# An antibody Fv against a DUF4325 domain

The binder covers a surface of loops and adjoining helices on the DUF4325 domain-containing protein from Methanosphaera sp. rholeuAM74. VH lies over a loop that mixes acidic and hydrophobic side chains and over the helix that follows, while VL meets a neighbouring patch built around a histidine and a proline.

Target sequence: MTIELKIVNYLDEYLISDKMAIALFNQIKNISDEKIIFDFTDVKHITPDFATQYVFIRENMAKNIEEINLTEEQKAIFMIAKIEL

Starting Fv: VH: EVQLQESGPSLVKPSQTLSLTCSVTGDSSKVSLLSWIRKFPGNKLEYMGYITKTGISDYHPSLKSRISITRDTSKNQHYLQLSSVTTEDTATYYCANGDGGYWGEGTLVTVSA VL: DIVLTQSPATLSVTPGDSVSLSCRASQSVSSSLHWYQQKSHESPRLLIKYASTLVSGIPSRFSGSGSGTDFTLSINSVETEDFGMYFCQQSYSSLRTFGGGTKLEIK

Structure prediction before any mutation:
């Protein structure tokens, strides 16, 4: 099963800290669906601190996680965070 | 249009807890992450911390042991509590939205014996 | 902590002069650097976001440039209402920090 979750409903339009990334994944840890789609619609800014922690947690999970509706700037921030793991 | 307004006591004694309220009026849907900032005598600004729309808060490391930022969504109010204050906490306190586009008017809090 | 160093501390000018205010970061903040104006007895007012984006409603005589560690706020033909304090602020780190400010005053 796949579930689609809108990031701003779990966090905020400004994704600024590693604590926020930890809180996101803590909120979804009991979801039984095999695939989770995070919808980044209405997210205005993502910091490197958030992106680094987000990628670290995602890459150490067994769940299939997909991000949609990222801006090109947001894709780049996450790509940099992934490279720097 | 969004308006932010700080309120609370203007005088607090050392060792007490400073408590401030930020009231949001107008189109509160445009206020997302809410931050507290203070300006010391001498024009130094310090970012104190934030609370998200969903109640996640985080704080400046130097304040982490004595600060609490909370919210009441039904009242469109956000709260700052700073415990164990000293005269060094004398400042003008502001609330602001996450991109800094909306600021309250600020409230001067003096910590004095 | 990312330290923002603003220079000069005070800038005395005559209305009509054009000026530049400097903000230097202790490490790269990419383009996550913002400029505020604060006049006496007022709250801070956001002028420029993300180094160079002029905020809606701010006069076009204000502009920003730079990236990484070296940033400039420029005011073309200073007007009497422009006198006051100017602060830079970085949002690259979750620990947001402000510069010490530049005072723009009448000569």
């Amino acid at each position: 099963m796949t579930i689609e979750l809108k990031i701003v409903n779990y966090l905020d339009e400004y994704l600024i800290s590693d604590k926020m990334a930890i809180a996101l994944f803590n909120q979804i840890k009991n979801i039984s669906d095999e695939k989770i789609i995070f919808d980044f619609t209405d997210v205005k800014h993502i910091t490197p601190d958030f992106a680094t922690q987000y990628v670290f947690i995602r890459e150490n999970m067994a769940k299939n996680i997909e991000e949609i509706n990222l801006t090109e700037e947001q894709k780049a921030i996450f790509m940099i965070a992934k490279i720097e793991l | 249009e969004v308006q932010l307004q700080e309120s609370g006591p203007s005088l607090v004694k050392p060792s007490q807890t400073l408590s401030l309220t930020c009231s949001v009026t107008g189109d509160s849907s445009k206020v997302s992450l809410l931050s507290w900032i203070r300006k010391f005598p001498g024009n130094k600004l310090e970012y104190m911390g934030y609370i998200t729309k969903t109640g996640i808060s985080d704080y400046h490391p130097s304040l982490k042991s004595r600060i609490s930022i909370t919210r009441d969504t039904s009242k469109n109010q956000h709260y700052l509590q700073l415990s164990s204050v000293t005269t060094e906490d004398t400042a003008t306190y502001y609330c602001a939205n996450g991109d800094g586009g909306y600021w309250g008017e600020g409230t001067l809090v003096t910590v004095s014996a | 902590d990312i330290v923002l160093t603003q220079s000069p501390a005070t800038l005395s000018v005559t209305p009509g002069d054009s000026v530049s205010l400097s903000c230097r970061a202790s490490q790269s903040v990419s383009s996550s650097l913002h400029w505020y104006q604060q006049k006496s007895h007022e709250s801070p007012r956001l002028l420029i976001k993300y180094a160079s984006t002029l905020v809606s409603g701010i006069p076009s005589r204000f502009s920003g440039s730079g990236s990484g560690t070296d940033f400039t706020l420029s005011i073309n033909s200073v007007e009497t209402e422009d006198f006051g304090m100017y602060f830079c602020q970085q949002s690259y780190s979750s620990l947001r920090t402000f510069g010490g400010g530049t005072k723009l005053e009448i000569k």

Numbering is sequential along each chain, not by an antibody scheme. Binder residues are marked VH or VL, and target residues carry no prefix. At the start, CDR-H2 spans the stretch from Y10 to A23, CDR-H1 and CDR-H3 meet at Y14, and VL reaches S17, H45, P48 and D49. Every structure and effect described here rests on a computed model of the interface, not on measurement. Each variant is made from the best design so far, the parent, and compared with it.

## 1. VH S32N + VH D58T

VH S32 rests against E13 and Y14, while VH D58 lies on K19, near the like charge of D18. The modelled interface deteriorates sharply. VH N32 hydrogen-bonds to E13, but VH T58 leaves K19 and the pose shifts, breaking the bonds from VH L33 to D12 and VH Y50 to S17. Either substitution could be responsible.

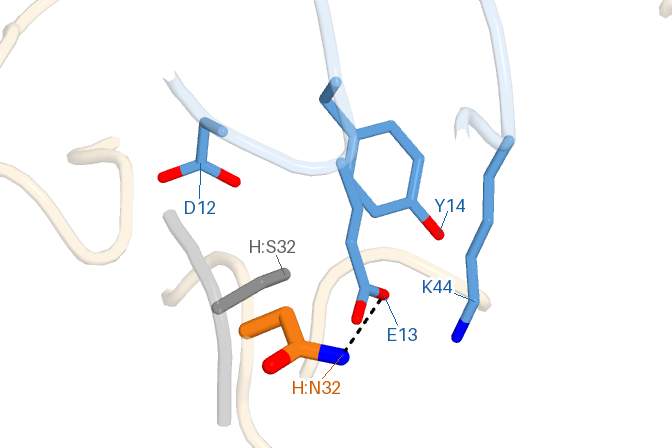
VH S32N beside D12, E13, Y14 and K44, with the old side chain gray, the new one orange and target residues blue. The close-ups each come from a single predicted structure, whose polar contacts are dashed; the text counts only contacts that most of the models share.

## 2. VH D58S

Here the aspartate against K19 changes alone. Predicted affinity falls steeply. Serine finds no lasting partner, and the salt bridge from VH K53 to E13 disappears. The aspartate's fit and charge beside K19 probably outweigh any repulsion from D18, and its loss could also account for the first variant.

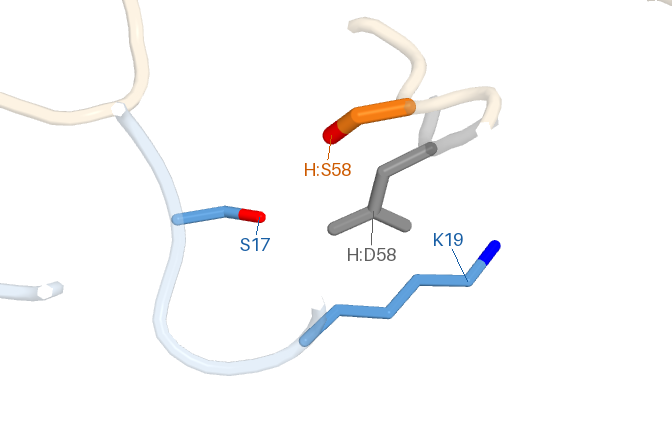
VH D58S with target S17 and K19.

## 3. VH D58Y

The same K19 contact now passes to a large aromatic side chain. This is a far poorer predicted binder, and the Fv cannot be placed reliably, so there are no new contacts to read. With both small and large neutral replacements faring badly, the negative charge may be what matters.

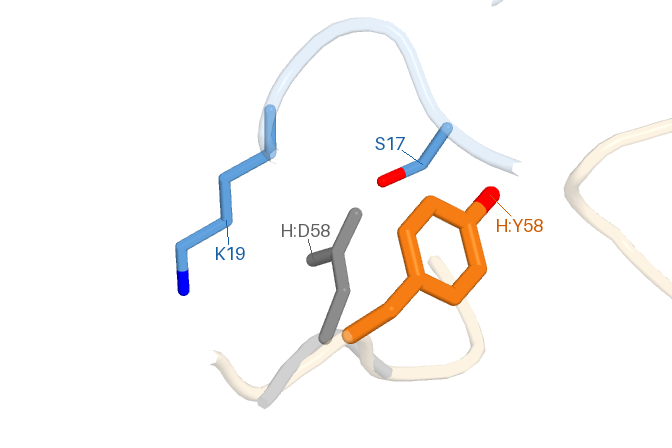
VH D58Y with target S17 and K19.

## 4. VH S32G + VL Y92G

Glycine replaces both the serine against E13 and Y14 and the tyrosine covering P48. The pair is predicted to be strongly deleterious. VH G32 only grazes D12, and VL G92 hardly reaches T47 and P48. Lost packing and looser loops are plausible causes, though the two sites cannot be separated.

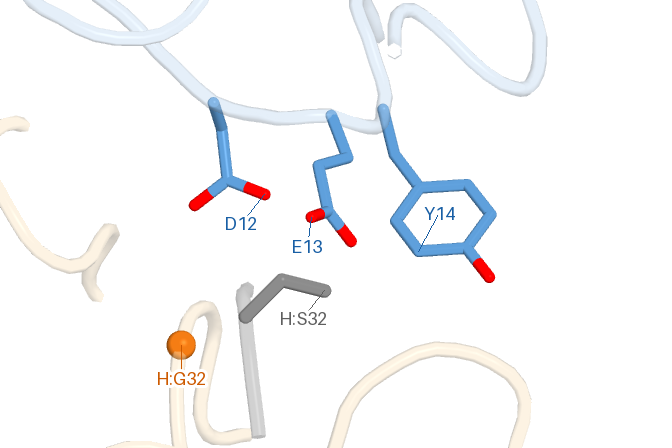
VH S32G beside D12, E13 and Y14.

## 5. VH L33F + VL S94A

VH L33 nestles against Y14 and I16, its backbone bonded to D12. VL S94 touches S17 and hydrogen-bonds to D49 through both backbone and side chain. Predicted affinity drops a long way. Phenylalanine keeps the leucine's contacts and alanine gives up the hydroxyl bond, while VH S32 parts from E13 and VH Y50 from M20. The larger ring may displace its neighbours, but neither substitution is isolated.

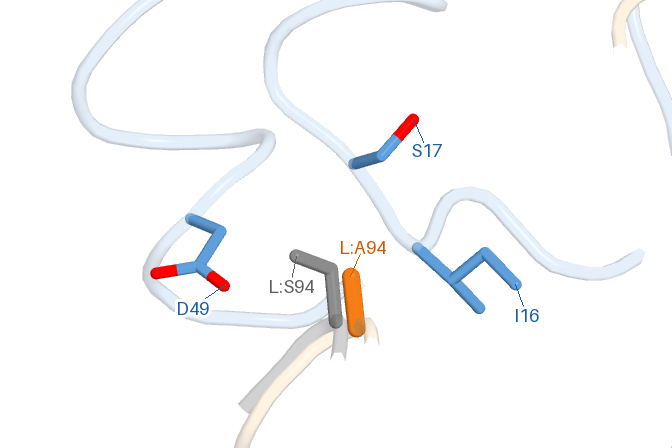
VL S94A with I16, S17 and D49.

## 6. VL Y92T + VL S94H

Both substitutions fall in CDR-L3, at the tyrosine on P48 and the serine between S17 and D49. The result is predicted to be neutral, and the parent stays. Threonine still meets P48, while histidine keeps the serine's partners and adds packing and a backbone hydrogen bond with I16. An aromatic ring over P48 appears dispensable, at least in this pairing.

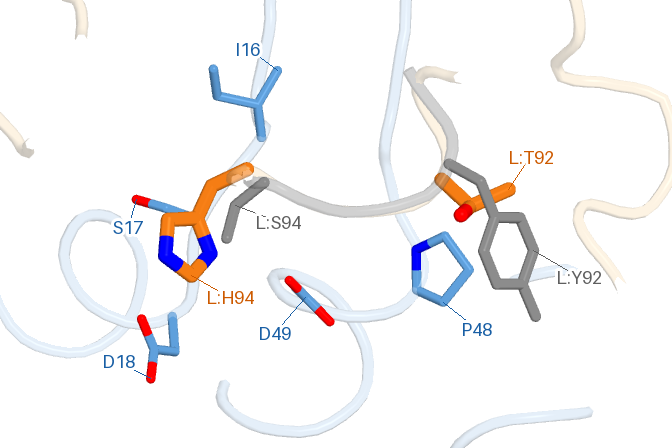
VL S94H and VL Y92T among I16, S17, P48 and D49.

## 7. VL Y50N

This CDR-L2 tyrosine leans on H45 and hydrogen-bonds to it. With asparagine, predicted affinity is essentially unchanged, and the substitution is not kept. The shorter side chain makes no stable contact. Either the tyrosine contributes little here, or new packing of VH I56 on K19 and VL S94 on I16 compensates.

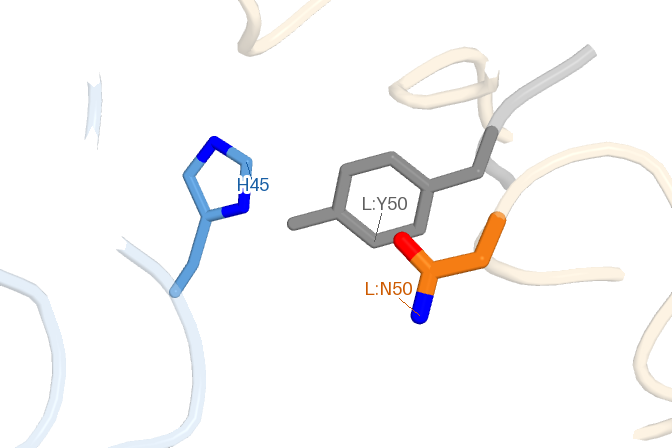
VL Y50N and target H45.

## 8. VH T52Y

VH T52 sits in CDR-H2 against D12 and M20. Tyrosine makes a much poorer predicted binder, with no dependable placement on the target. The likely reading is that a space suited to threonine cannot take a large ring.

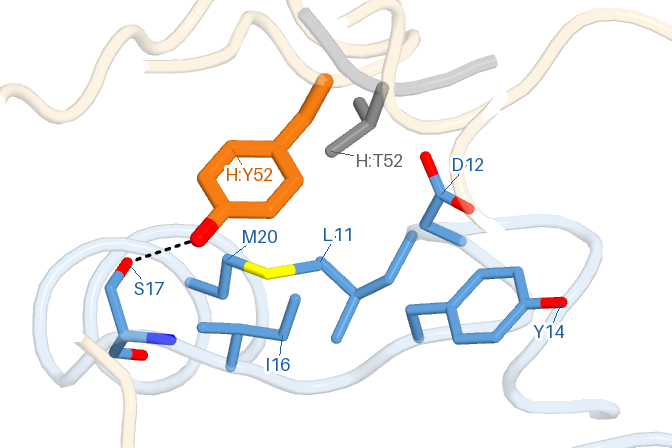
VH T52Y among L11, D12, Y14, I16, S17 and M20.

## 9. VH S32Y + VH S57N

The first serine touches E13 and Y14, and the second bonds to K19 through its backbone. The modelled interface holds level, so the parent is retained. VH Y32 keeps both contacts and extends to K44, while VH N57 adds a side-chain hydrogen bond to K19. There seems to be room for both, but the extra contacts bring no net gain.

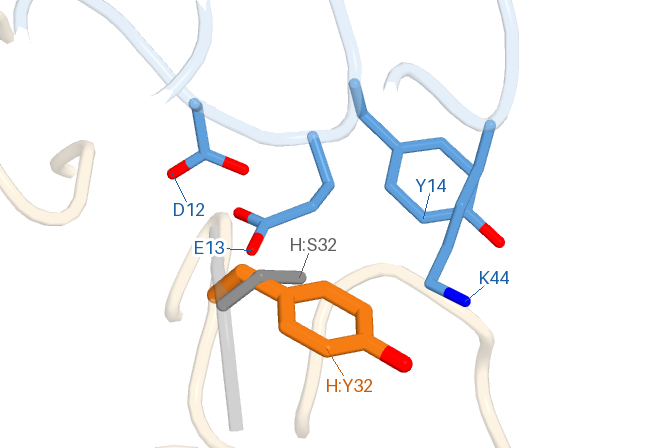
VH S32Y beside D12, E13, Y14 and K44.

## 10. VH G101E + VL S32F

VH G101 in CDR-H3 has no regular target partner, and VL S32 in CDR-L1 merely brushes H45. Predicted affinity rises, and this variant becomes the parent. Phenylalanine lies against H45 and P48, while the glutamate stays off the target. VH S32 trades Y14 for a hydrogen bond to D12, and VH K53 gains contact with V8 and D12. Covering the histidine and proline rings is an attractive explanation, though an indirect effect of the glutamate remains possible.

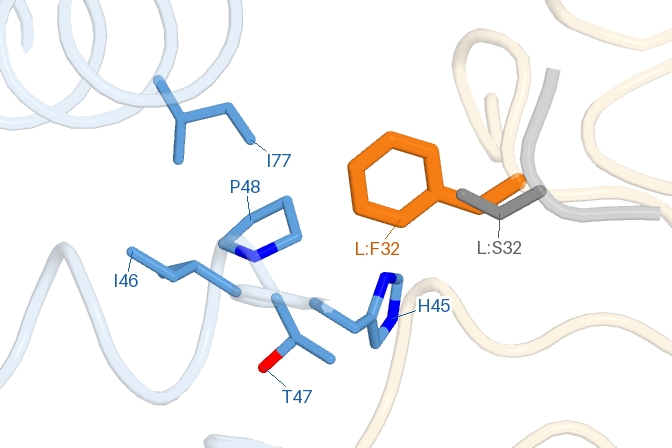
VL S32F with H45, I46, T47, P48 and I77.

## 11. VH G98S + VL S91D

Both old residues are marginal, VH G98 just reaching Y14 and VL S91 skimming H45 and T47. The combination is predicted to be deleterious. Yet VH S98 now presses on Y14, and VL D91 contacts H45 and bonds to it through the backbone. These added contacts do not explain the decline.

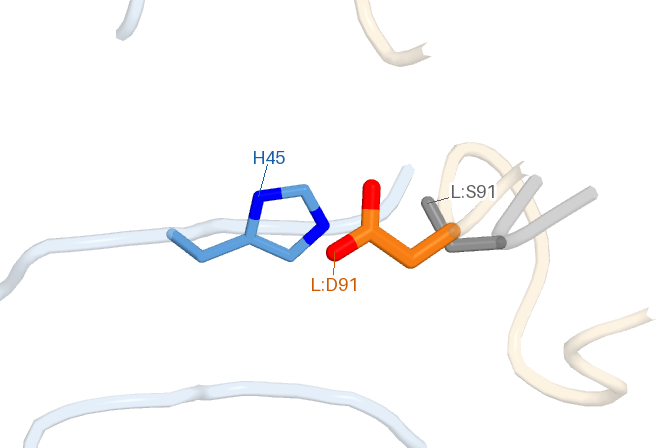
VL S91D and target H45.

## 12. VH L33N + VH D99G

VH L33 supplies a nonpolar surface for Y14 and I16, and VH D99 both touches and hydrogen-bonds to Y14. The modelled interface deteriorates severely, leaving no trustworthy pose. Making one partner polar and deleting the other's side chain probably dismantles the seat for Y14.

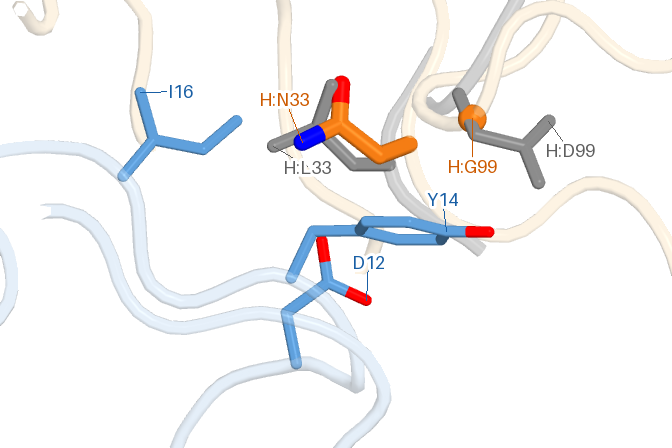
VH L33N and VH D99G with D12, Y14 and I16.

## 13. VL F32D + VL Y92R

Charged residues replace two aromatics, the phenylalanine on H45 and P48 and the tyrosine on P48. The variant is a better predicted binder, and both substitutions carry forward. VL D32 touches H45 and hydrogen-bonds to it, despite the nearby like charge of E73, and VL R92 maintains the P48 contact. This patch evidently accepts polar partners, and the two new charges may offset each other, but neither can be credited alone.

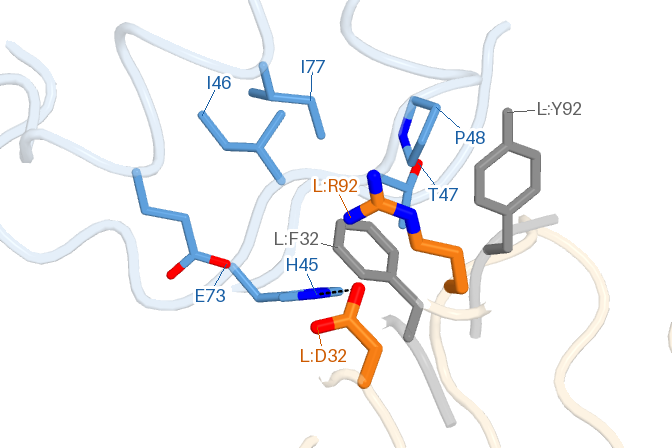
VL F32D and VL Y92R with H45, T47, P48 and E73.

## 14. VH T54Y + VH I56V

VH T54 fits against Y10 and L11 and hydrogen-bonds to their backbone, while VH I56 touches A23. Predicted affinity falls. Tyrosine bonds to the N9 backbone instead, valine meets K19 and M20 in place of A23, and VH K53 loses its D12 packing and E13 salt bridge. The altered sizes seem to seat CDR-H2 less well.

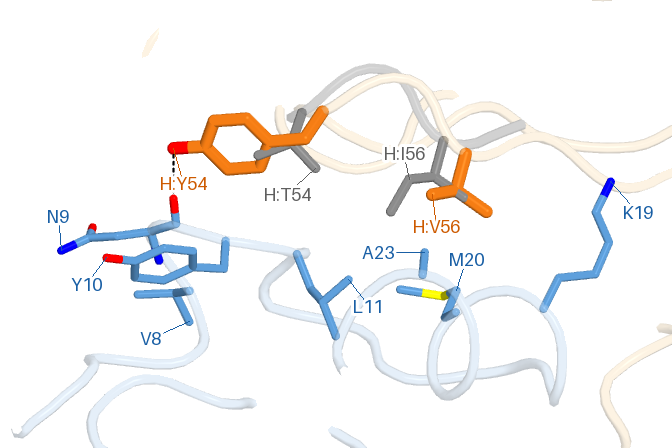
VH T54Y and VH I56V with N9, Y10, L11, K19, M20 and A23.

## 15. VL S91V

The serine at the fringe of H45 and T47 now changes on its own. The modelled interface improves, giving a new parent. VL V91 bonds to H45 through its backbone and VH S32 gains a hydrogen bond to E13, although VL S94 lets go of D49. Aspartate made the same H45 bond in variant 11, so that bond is unlikely to be the whole story. A neutral, branched side chain may shape the loop more favourably.

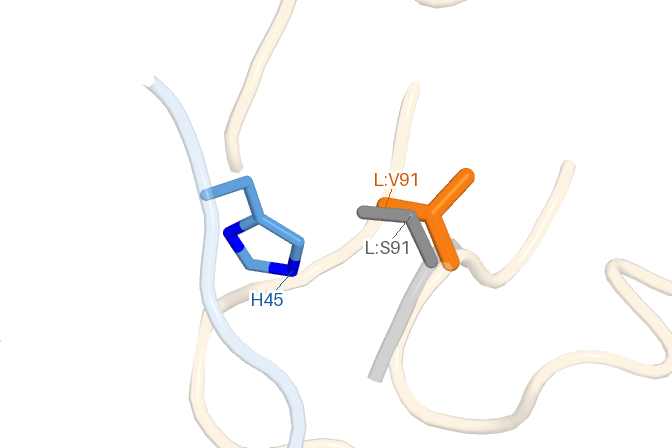
VL S91V and target H45.

## 16. VH S32Q + VH D99I

In this parent VH S32 hydrogen-bonds to D12 and E13, and VH D99 to Y14. Replacing them yields a poorer predicted binder. Glutamine still touches E13 and isoleucine Y14, but those hydrogen bonds are gone, as is the one from VL V91 to H45. Packing alone appears not to replace the polar contacts.

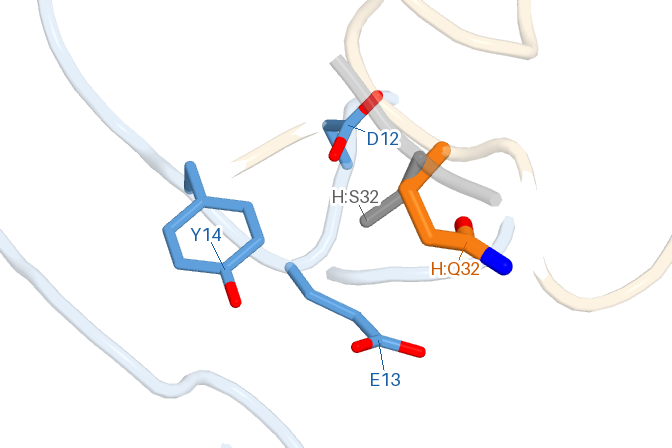
VH S32Q beside D12, E13 and Y14.

## 17. VH S32Y + VL Y50N

Two earlier substitutions return together, replacing the serine bonded to D12 and E13 and the tyrosine against H45. They are predicted to be deleterious. VH Y32 lies along E13, Y14 and K44 without the serine's hydrogen bonds, and VL N50 loses H45. Both appeared in neutral variants before, but the serine has since gained its bonds and may now be costlier to replace.

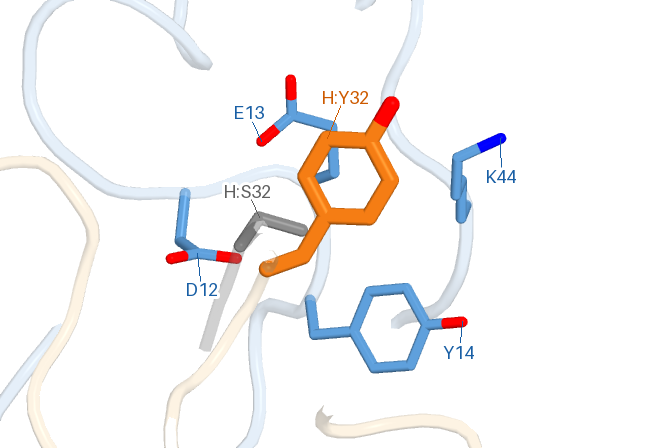
VH S32Y with D12, E13, Y14 and K44.

## 18. VH T52E + VL D32N

VH T52 abuts D12 and M20, and VL D32 rests on H45. Predicted affinity falls sharply. Glutamate keeps the threonine's neighbours but puts a negative charge beside D12, and asparagine scarcely reaches H45. VH T54 loses Y10 and VH Y50 loses M20, and a new salt bridge from VH D58 to K19 does not rescue the variant. Crowding, as suspected with tyrosine here, and repulsion are likely causes, though the VL change may contribute.

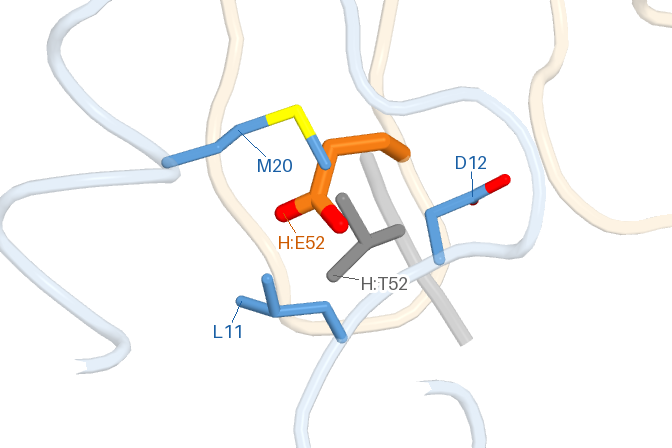
VH T52E with L11, D12 and M20.

## The resulting design

The best design is variant 15, a far better predicted binder than the start, with a confidently modelled interface. It carries VH G101E + VL S32D + VL S91V + VL Y92R.

Final Fv: VH: EVQLQESGPSLVKPSQTLSLTCSVTGDSSKVSLLSWIRKFPGNKLEYMGYITKTGISDYHPSLKSRISITRDTSKNQHYLQLSSVTTEDTATYYCANGDGEYWGEGTLVTVSA VL: DIVLTQSPATLSVTPGDSVSLSCRASQSVSSDLHWYQQKSHESPRLLIKYASTLVSGIPSRFSGSGSGTDFTLSINSVETEDFGMYFCQQVRSSLRTFGGGTKLEIK

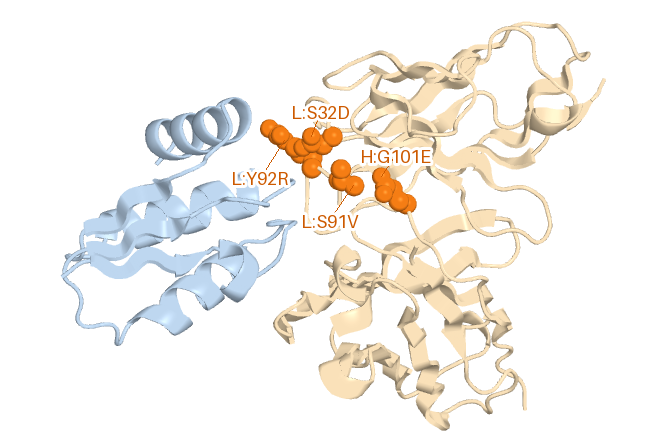
The whole final complex, with the target pale blue, the binder pale orange and side chains that differ from the start as orange spheres.

## What this target wants from a binder

The predictions favour preserving the VH contacts from Y10 to A23. The clearest preferences, from single substitutions, are a compact threonine at VH 52 against D12 and M20, and aspartate at VH 58 beside K19. Paired substitutions suggest keeping leucine at VH 33 for Y14 and I16, aspartate at VH 99 to bond with Y14, and small hydroxyl side chains at VH 32 and VH 54 for the acidic loop and the backbone just before it. VH Y50 on I16, S17 and M20 and the VH K53 salt bridge to E13 complete this surface, though neither residue is varied.

The predicted gains all involve VL near H45 and P48. Valine is favoured at VL 91, the only gain traced to one substitution, along with aspartate at VL 32 paired with arginine at VL 92. The bonds to D49 appear expendable in that setting.

The models disfavour bulk, and probably negative charge, at VH 52, neutral replacements at VH 58, and combinations that strip away the side chains around Y14 and P48. Extra contacts alone are no assurance of higher predicted affinity, and a substitution tolerated in one parent needs checking again in the next.